# Side-chain replacements in a minibinder against YqjI

Target, the transcriptional regulator YqjI: MRRMFDQGDLKFVVLALIAEKPRHGYEIIKEIESRVGGAYAPSPGVIYPLLTMLEEMGLVELNASEGAKKMFAITEQGKAELETNKANVDALFARIDAARESFSSGRAPQIVRAVENLRLALRLRMERGPLSEAEVEKVAAALDTAAQVIERA

Starting minibinder, 66 residues: DDELERLFNEFMETGSPESFRALYSAMTGGEVLEVDDPDDILMAMDEFFDKYRDPLRPFLRRYYAQ

A model of the two together, with the target as the first chain:
Amino acid sequence: MRRMFDQGDLKFVVLALIAEKPRHGYEIIKEIESRVGGAYAPSPGVIYPLLTMLEEMGLVELNASEGAKKMFAITEQGKAELETNKANVDALFARIDAARESFSSGRAPQIVRAVENLRLALRLRMERGPLSEAEVEKVAAALDTAAQVIERA
Amino acid sequence: DDELERLFNEFMETGSPESFRALYSAMTGGEVLEVDDPDDILMAMDEFFDKYRDPLRPFLRRYYAQ
Repeated sequence: MRRMFDQGDLKFVVLALIAEKPRHGYEIIKEIESRVGGAYAPSPGVIYPLLTMLEEMGLVELNASEGAKKMFAITEQGKAELETNKANVDALFARIDAARESFSSGRAPQIVRAVENLRLALRLRMERGPLSEAEVEKVAAALDTAAQVIERA
Repeated sequence: DDELERLFNEFMETGSPESFRALYSAMTGGEVLEVDDPDDILMAMDEFFDKYRDPLRPFLRRYYAQ
């Protein structure tokens, strides 16, 4: 699997996203995934401790949000850190943009919607109970047919 | 204490739902995480770190001191 960012890179990406607006930790993970068009999602095992480290360094601070969940907000030290490293930060976001362009060229919005519709259909069917053997074969055949069509496109 | 830190370090290394469930159970005194959907697990991780950030700081400091 391709490495998108090392931990030093993630520090600046995360810090820059928080500088755009205050965010919850899960929002940062989802935003990174969204910015690269779904090609990559950072590990929660890296992101949550990284946020704690950034807070200890004084680069971000925790603000109370509506509904008791806390958001990370950039500090003046955090803004200065981004400015000091502006060239590196700009290069990191250029890499993010390139990754999105490369991945997104194969993921038209119509395809994304169709995949989500398929996922929902499967979830709703499974909520009605397990598939019979005949139903499993029917669903598998439909998916196999779709795969064959996709391979020929 | 030593076990809790080991589980924290494993979560740092893997980021997996399994490693998180182990850390969660150890930190909460045996509670079982009741969610299975990946997005719900991520939300649970977010809430977990909101609640336990201060107790976890020493583990974090030692992890990065290496």

The site centred on the target helix running from Pro44 to Glu56. It also included a helical patch at Gly25, Tyr26, Ile29 and Lys30, and a strand-and-loop region containing Leu62, Lys69, Lys70 and Phe72. The binder engaged it mainly through helix 3, with support from helix 1.

All structures and outcomes described here were computed, not measured. Each trial made one replacement in the incumbent, the best design so far, and only improvements were carried forward.

## Helix 3 along the target surface

Trial 1 changed binder Tyr64 to Arg. The tyrosine had hydrogen-bonded to target Gln7 and rested against Met53. The predicted result was binding about level with the incumbent. Arginine kept the contact with target Met53 and formed a salt bridge with Glu56, which may have offset the lost hydrogen bond. Tyr64 was retained.

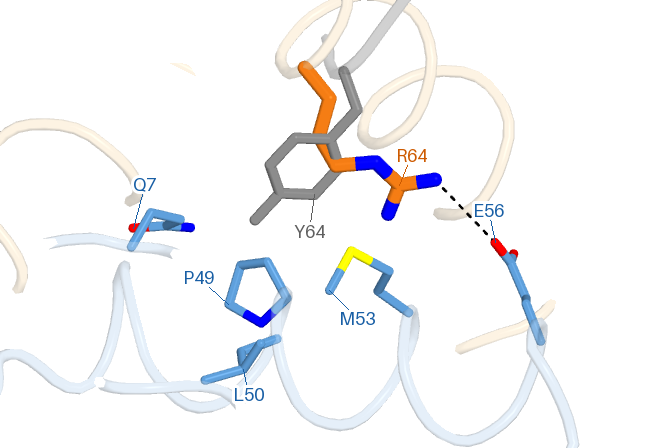
Tyr64 to Arg, with the old side chain in gray, the new one in orange, and target Gln7, Pro49, Leu50, Met53 and Glu56 in blue. Only one of the repeated predictions is pictured each time, with dashes for its possible hydrogen bonds; the text follows the consensus of the predictions, so the two can differ.

Trial 2 changed binder Arg57 to Tyr, replacing a residue that formed salt bridges with target Glu55 and Glu56. This sharply reduced predicted binding, and the variant could not be placed reliably on the target. A neutral ring probably could not substitute for a flexible, positive side chain beside these acidic residues.

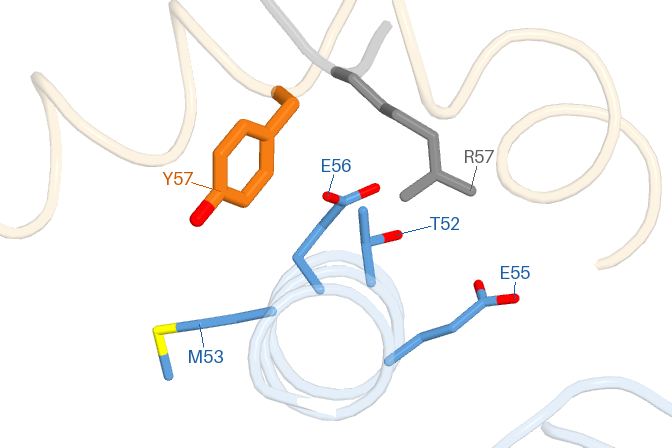
Arg57 to Tyr, with target Thr52, Met53, Glu55 and Glu56.

Trial 3 changed binder Leu42 to Val. The leucine had nestled among target Tyr26, Ile29 and Pro44. The variant fell far below the incumbent in predicted binding, and its bound arrangement was uncertain. Valine is shorter and less favorable in a helix, so it may have left this hydrophobic patch underfilled.

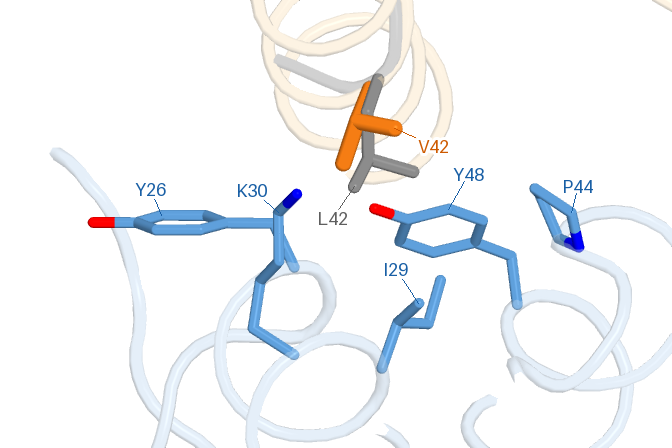
Leu42 to Val, laid onto the earlier design's pose, with target Tyr26, Ile29, Lys30, Pro44 and Tyr48.

Trial 4 changed binder Tyr64 to Leu, again at the contact with target Gln7 and Met53. The replacement was predicted to disfavor binding. Leucine only grazed Gln7 and no longer reached Met53. Elsewhere, binder Arg53 left target Thr52 and took over the salt bridge to Glu55 from binder Arg57. Taken with trial 1, this suggested that position 64 needed a long side chain with a polar tip.

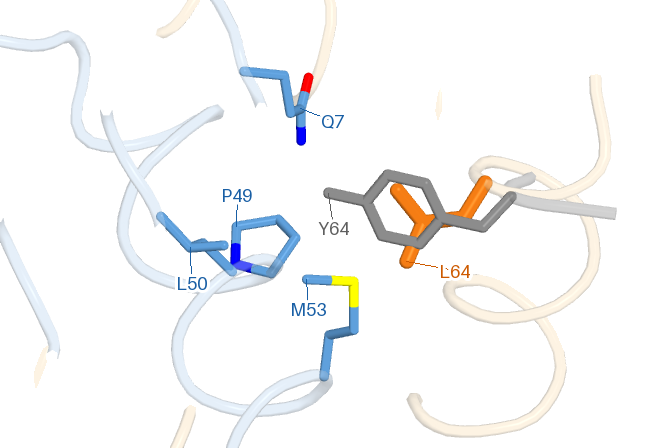
Tyr64 to Leu, with target Gln7, Pro49, Leu50 and Met53.

Trial 5 changed binder Arg53 to Gln. The arginine had hydrogen-bonded to target Thr52 and lain against both Thr52 and Leu62. The computed result was a large loss of binding, with no dependable bound structure. Glutamine can still form hydrogen bonds, so its shorter reach, or its lack of charge near target Glu55, was the likelier cause.

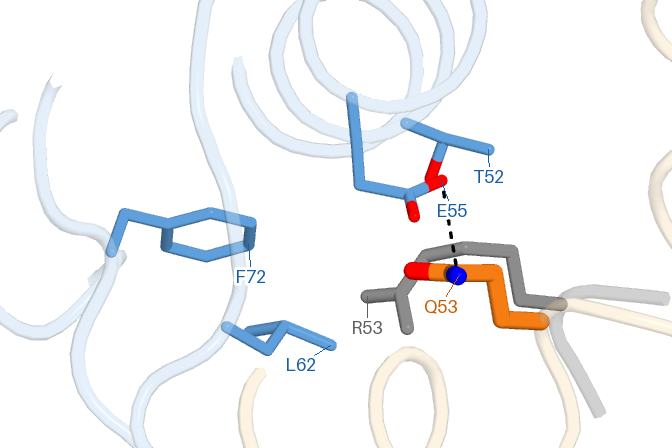
Arg53 to Gln, with target Thr52, Glu55, Leu62 and Phe72.

## Helix 1 at target Pro44 and Gly45

Trial 6 changed binder Phe11 to Tyr, adding a hydroxyl to a ring that covered target Pro44 and Gly45. This greatly reduced predicted binding and left the binder's placement unresolved. Glycine lets a ring approach the backbone closely, and there may have been neither room nor a hydrogen-bond partner for the hydroxyl.

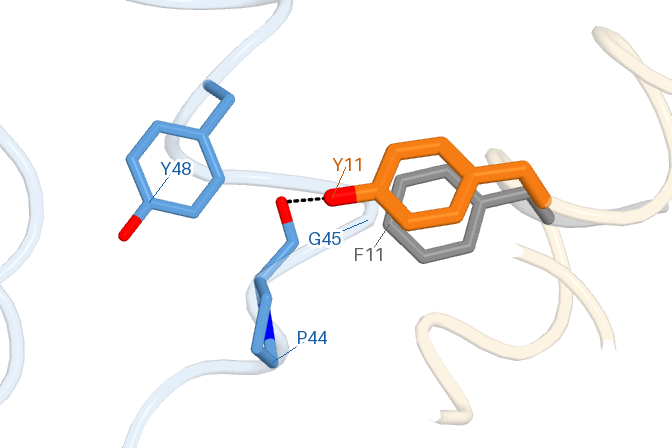
Phe11 to Tyr, with target Pro44, Gly45 and Tyr48.

## The aspartates in the middle of helix 3

Trial 7 changed binder Asp50 to His. The aspartate had only brushed target Lys70. The variant underperformed the incumbent in modelled binding. Histidine lay against target Leu62, Lys70 and Phe72 and hydrogen-bonded to the Lys70 backbone, while binder Arg53 gained a salt bridge to target Glu55. However, binder Asp46 lost its hydrogen bonds to target Tyr48 and the Tyr26 backbone. Accommodating the ring apparently disturbed contacts worth more than those it added.

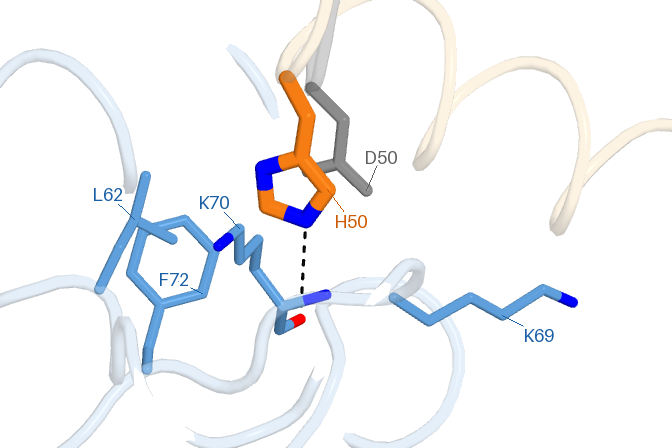
Asp50 to His, with target Leu62, Lys69, Lys70 and Phe72.

Trial 8 changed binder Asp46 to His. The aspartate had fitted against target Gly25, Tyr26 and Tyr48, hydrogen-bonding to Tyr48 and to the backbone of Gly25 and Tyr26. The replacement strongly disfavored binding in the prediction, and no trustworthy pose emerged. Backbone NH groups exposed at the start of a helix suit a small, negative acceptor, a role that a bulky imidazole probably could not fill.

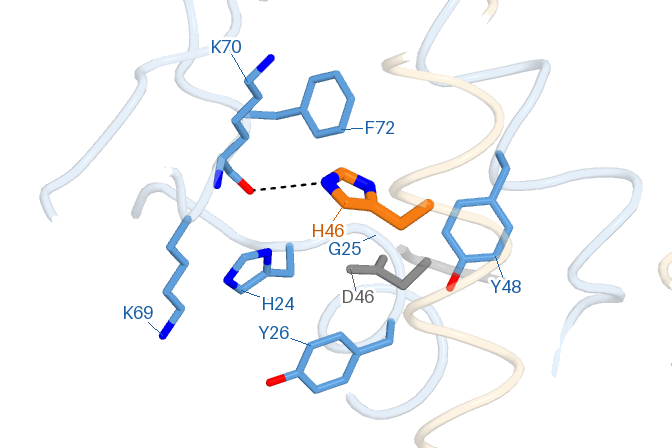
Asp46 to His, with target residues including Gly25, Tyr26, Tyr48 and Lys69.

Trial 9 changed binder Asp46 to Asn, offering target Gly25, Tyr26 and Tyr48 a neutral group of similar size. The predicted result was a large loss of binding relative to the incumbent, with the bound geometry in doubt. Shape alone thus seemed insufficient: the amide removes the charge and turns an acceptor into a donor.

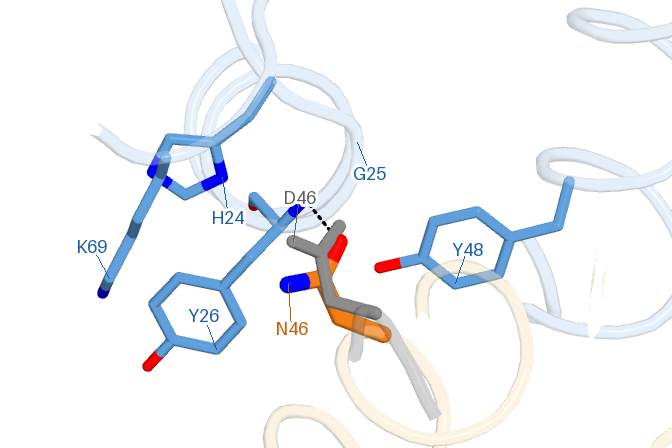
Asp46 to Asn, with target His24, Gly25, Tyr26, Tyr48 and Lys69.

Trial 10 changed binder Asp46 to Glu, presenting the same target residues with a carboxylate on a longer arm. This reduced predicted binding, though less severely than histidine or asparagine had. The variant again lacked a reliable placement. The series suggested that both the charge and the short reach of aspartate mattered.

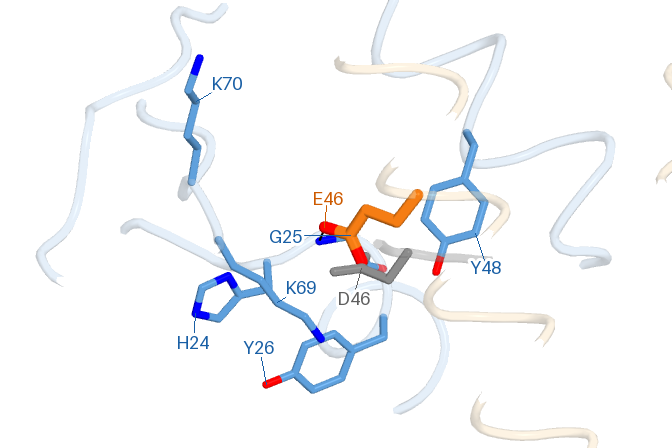
Asp46 to Glu, with target His24, Gly25, Tyr26, Tyr48, Lys69 and Lys70.

## Nonpolar positions around the target's central helix

Trial 11 changed binder Leu60 to Val. The leucine had sat against target Pro49, Thr52 and Met53. The variant far outperformed the incumbent in predicted binding and took its place. Valine kept the same partners, binder Phe8 gained contact with target Pro49, and binder Asp46 lost its packing against target Gly25. The smaller side chain may have let the helices settle closer, although these modest contact changes did not fully explain so large a gain.

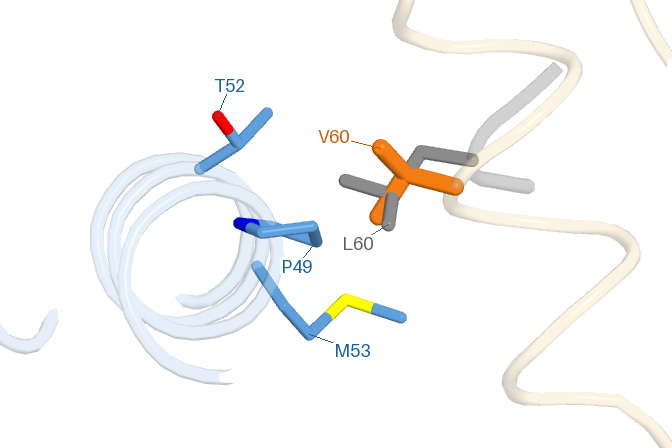
Leu60 to Val, with target Pro49, Thr52 and Met53.

Trial 12 changed binder Met12 to Ala, trimming a side chain that had leaned on target Pro49. Applied to the Val60 incumbent, the replacement was predicted to favor binding and was carried forward. Alanine only skimmed target Gly45 and Val46. Binder Tyr64 gained contact with target Leu50, while binder Phe49 left target Pro49 and binder Arg53 lost its hydrogen bond to target Thr52. Less bulk near Pro49 may again have eased the fit.

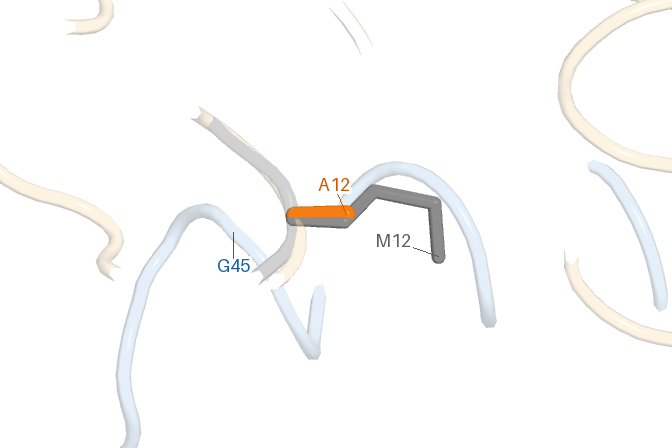
Met12 to Ala, with the old binder laid onto the new pose beside target Gly45.

Trial 13 changed binder Phe59 to Leu in the incumbent now carrying Val60 and Ala12. The phenylalanine had made no consistent contact with the target. The computed result was approximate parity in binding, and Phe59 stayed. Leucine likewise found no lasting partner, which probably explained the tolerance, although binder Tyr64 lost its contact with target Leu50.

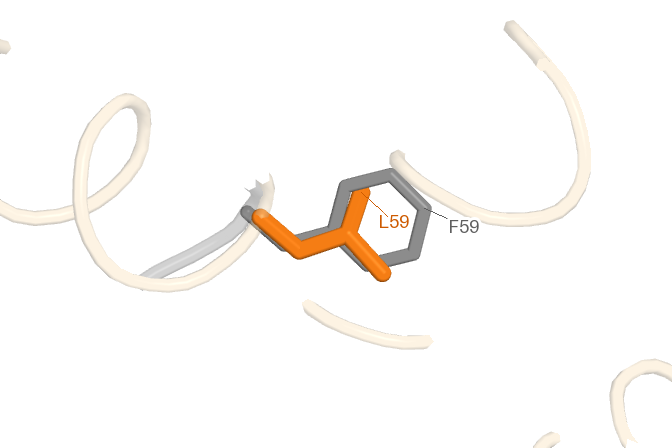
Phe59 to Leu, with no target residue near enough to be drawn.

Trial 14 changed binder Phe11 to Leu, at the contact with target Pro44 and Gly45. This reduced predicted binding. Leucine retained Gly45 but lost Pro44. New contacts appeared, including a backbone hydrogen bond from binder Gly15 to target Ser43, but binder Asp46 lost its bonds to the target backbone and binder Val60 left target Pro49. Together with the tyrosine result, this suggested that an unsubstituted phenyl ring helped to seat the whole binder.

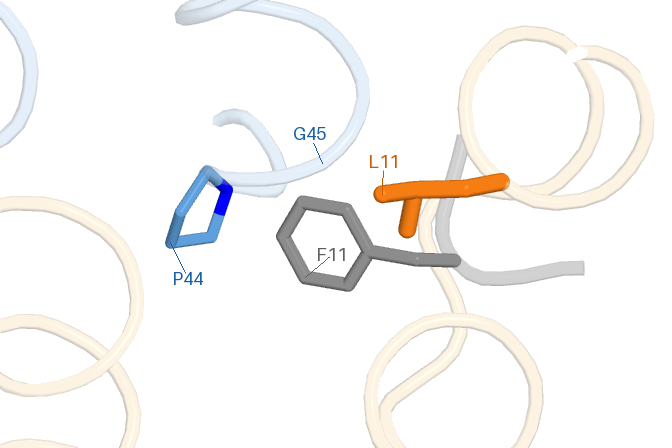
Phe11 to Leu, with target Pro44 and Gly45.

## The first half of helix 3 and the preceding loop

Trial 15 changed binder Asp36 to Glu, at a loop position without persistent target contact. The variant roughly matched the incumbent in predicted binding and was not kept. Glutamate also failed to engage the target, so its extra length probably mattered little. Binder Arg53 regained its hydrogen bond to target Thr52 and touched Phe72, without evident benefit.

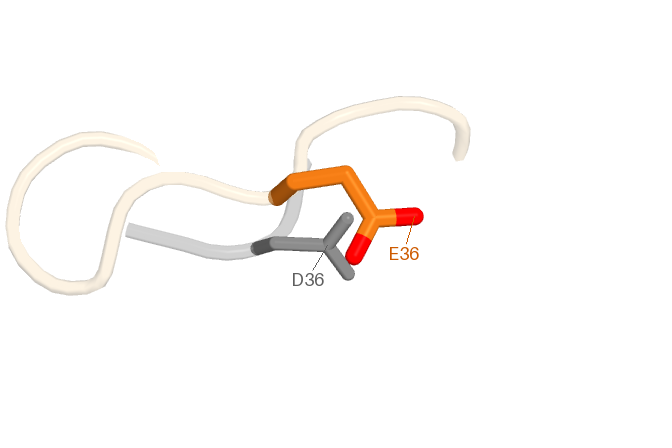
Asp36 to Glu, with no target residue near enough to be drawn.

Trial 16 changed binder Asp50 to Ile, where the aspartate had made glancing contact with target Lys70. The replacement was about neutral for predicted binding, and Asp50 remained. Isoleucine rested on target Leu62 and Lys70, and gains elsewhere included a hydrogen bond from the binder Leu42 backbone to target Tyr48. Unlike histidine, it left the bonds of binder Asp46 intact, which may be why it was tolerated.

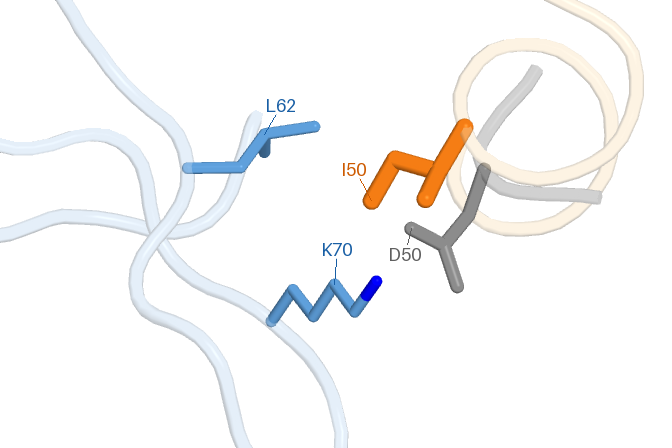
Asp50 to Ile, with target Leu62 and Lys70.

Trial 17 changed binder Leu42 to Ala, at the patch formed by target Tyr26, Ile29 and Pro44. The predicted result was a large loss of binding. Alanine reached only Tyr26. Binder Asp39 lost its salt bridge to target Lys30, binder Met43 left target Tyr26, and binder Asp46 traded its bond to the target Gly25 backbone for one to His24. As with valine, a shorter side chain probably could not fill the patch, and here the neighboring contacts loosened too.

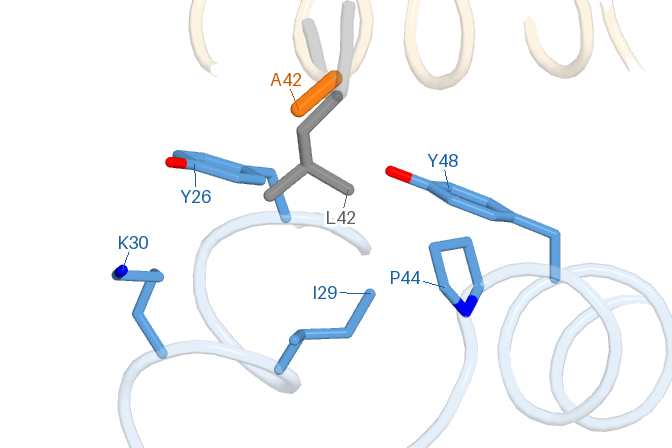
Leu42 to Ala, with target Tyr26, Ile29, Lys30, Pro44 and Tyr48.

## The interface as a whole

The best design carried Leu60 to Val and Met12 to Ala. It was predicted to bind far better than the starting design, and its interface was modelled with confidence.

Final sequence: DDELERLFNEFAETGSPESFRALYSAMTGGEVLEVDDPDDILMAMDEFFDKYRDPLRPFVRRYYAQ

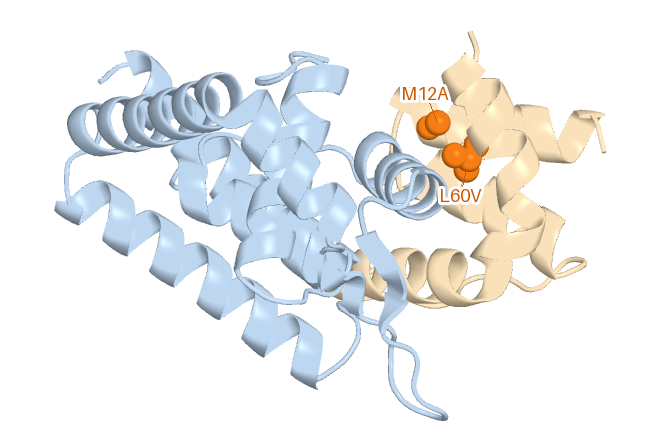
The final complex, with the target in pale blue, the binder in pale orange, and the changed side chains, Ala12 and Val60, as orange spheres.

The predictions favored a binder anchored by aspartate at position 46, bonded to target Tyr48 and the Gly25 and Tyr26 backbone; leucine at 42, filling the patch at target Tyr26, Ile29 and Pro44; and phenylalanine at 11, covering target Pro44 and Gly45. Further along helix 3, they favored arginine at 53 near target Leu62, arginine at 57 facing target Glu55 and Glu56, and a long, polar-tipped side chain at 64 reaching target Met53. The salt bridges of binder Asp39 and Arg61 were present in the best design, but neither position was varied.

The predicted gains came from smaller nonpolar side chains facing the target's central helix: valine at binder position 60 and alanine at 12. Conservative replacements at 36 and 59 and extra packing at 50 brought no advantage. The predictions argued against shortening binder Leu42, giving up the arginine at 53 or 57, altering the ring of Phe11, and any change that lengthened, neutralized or displaced Asp46.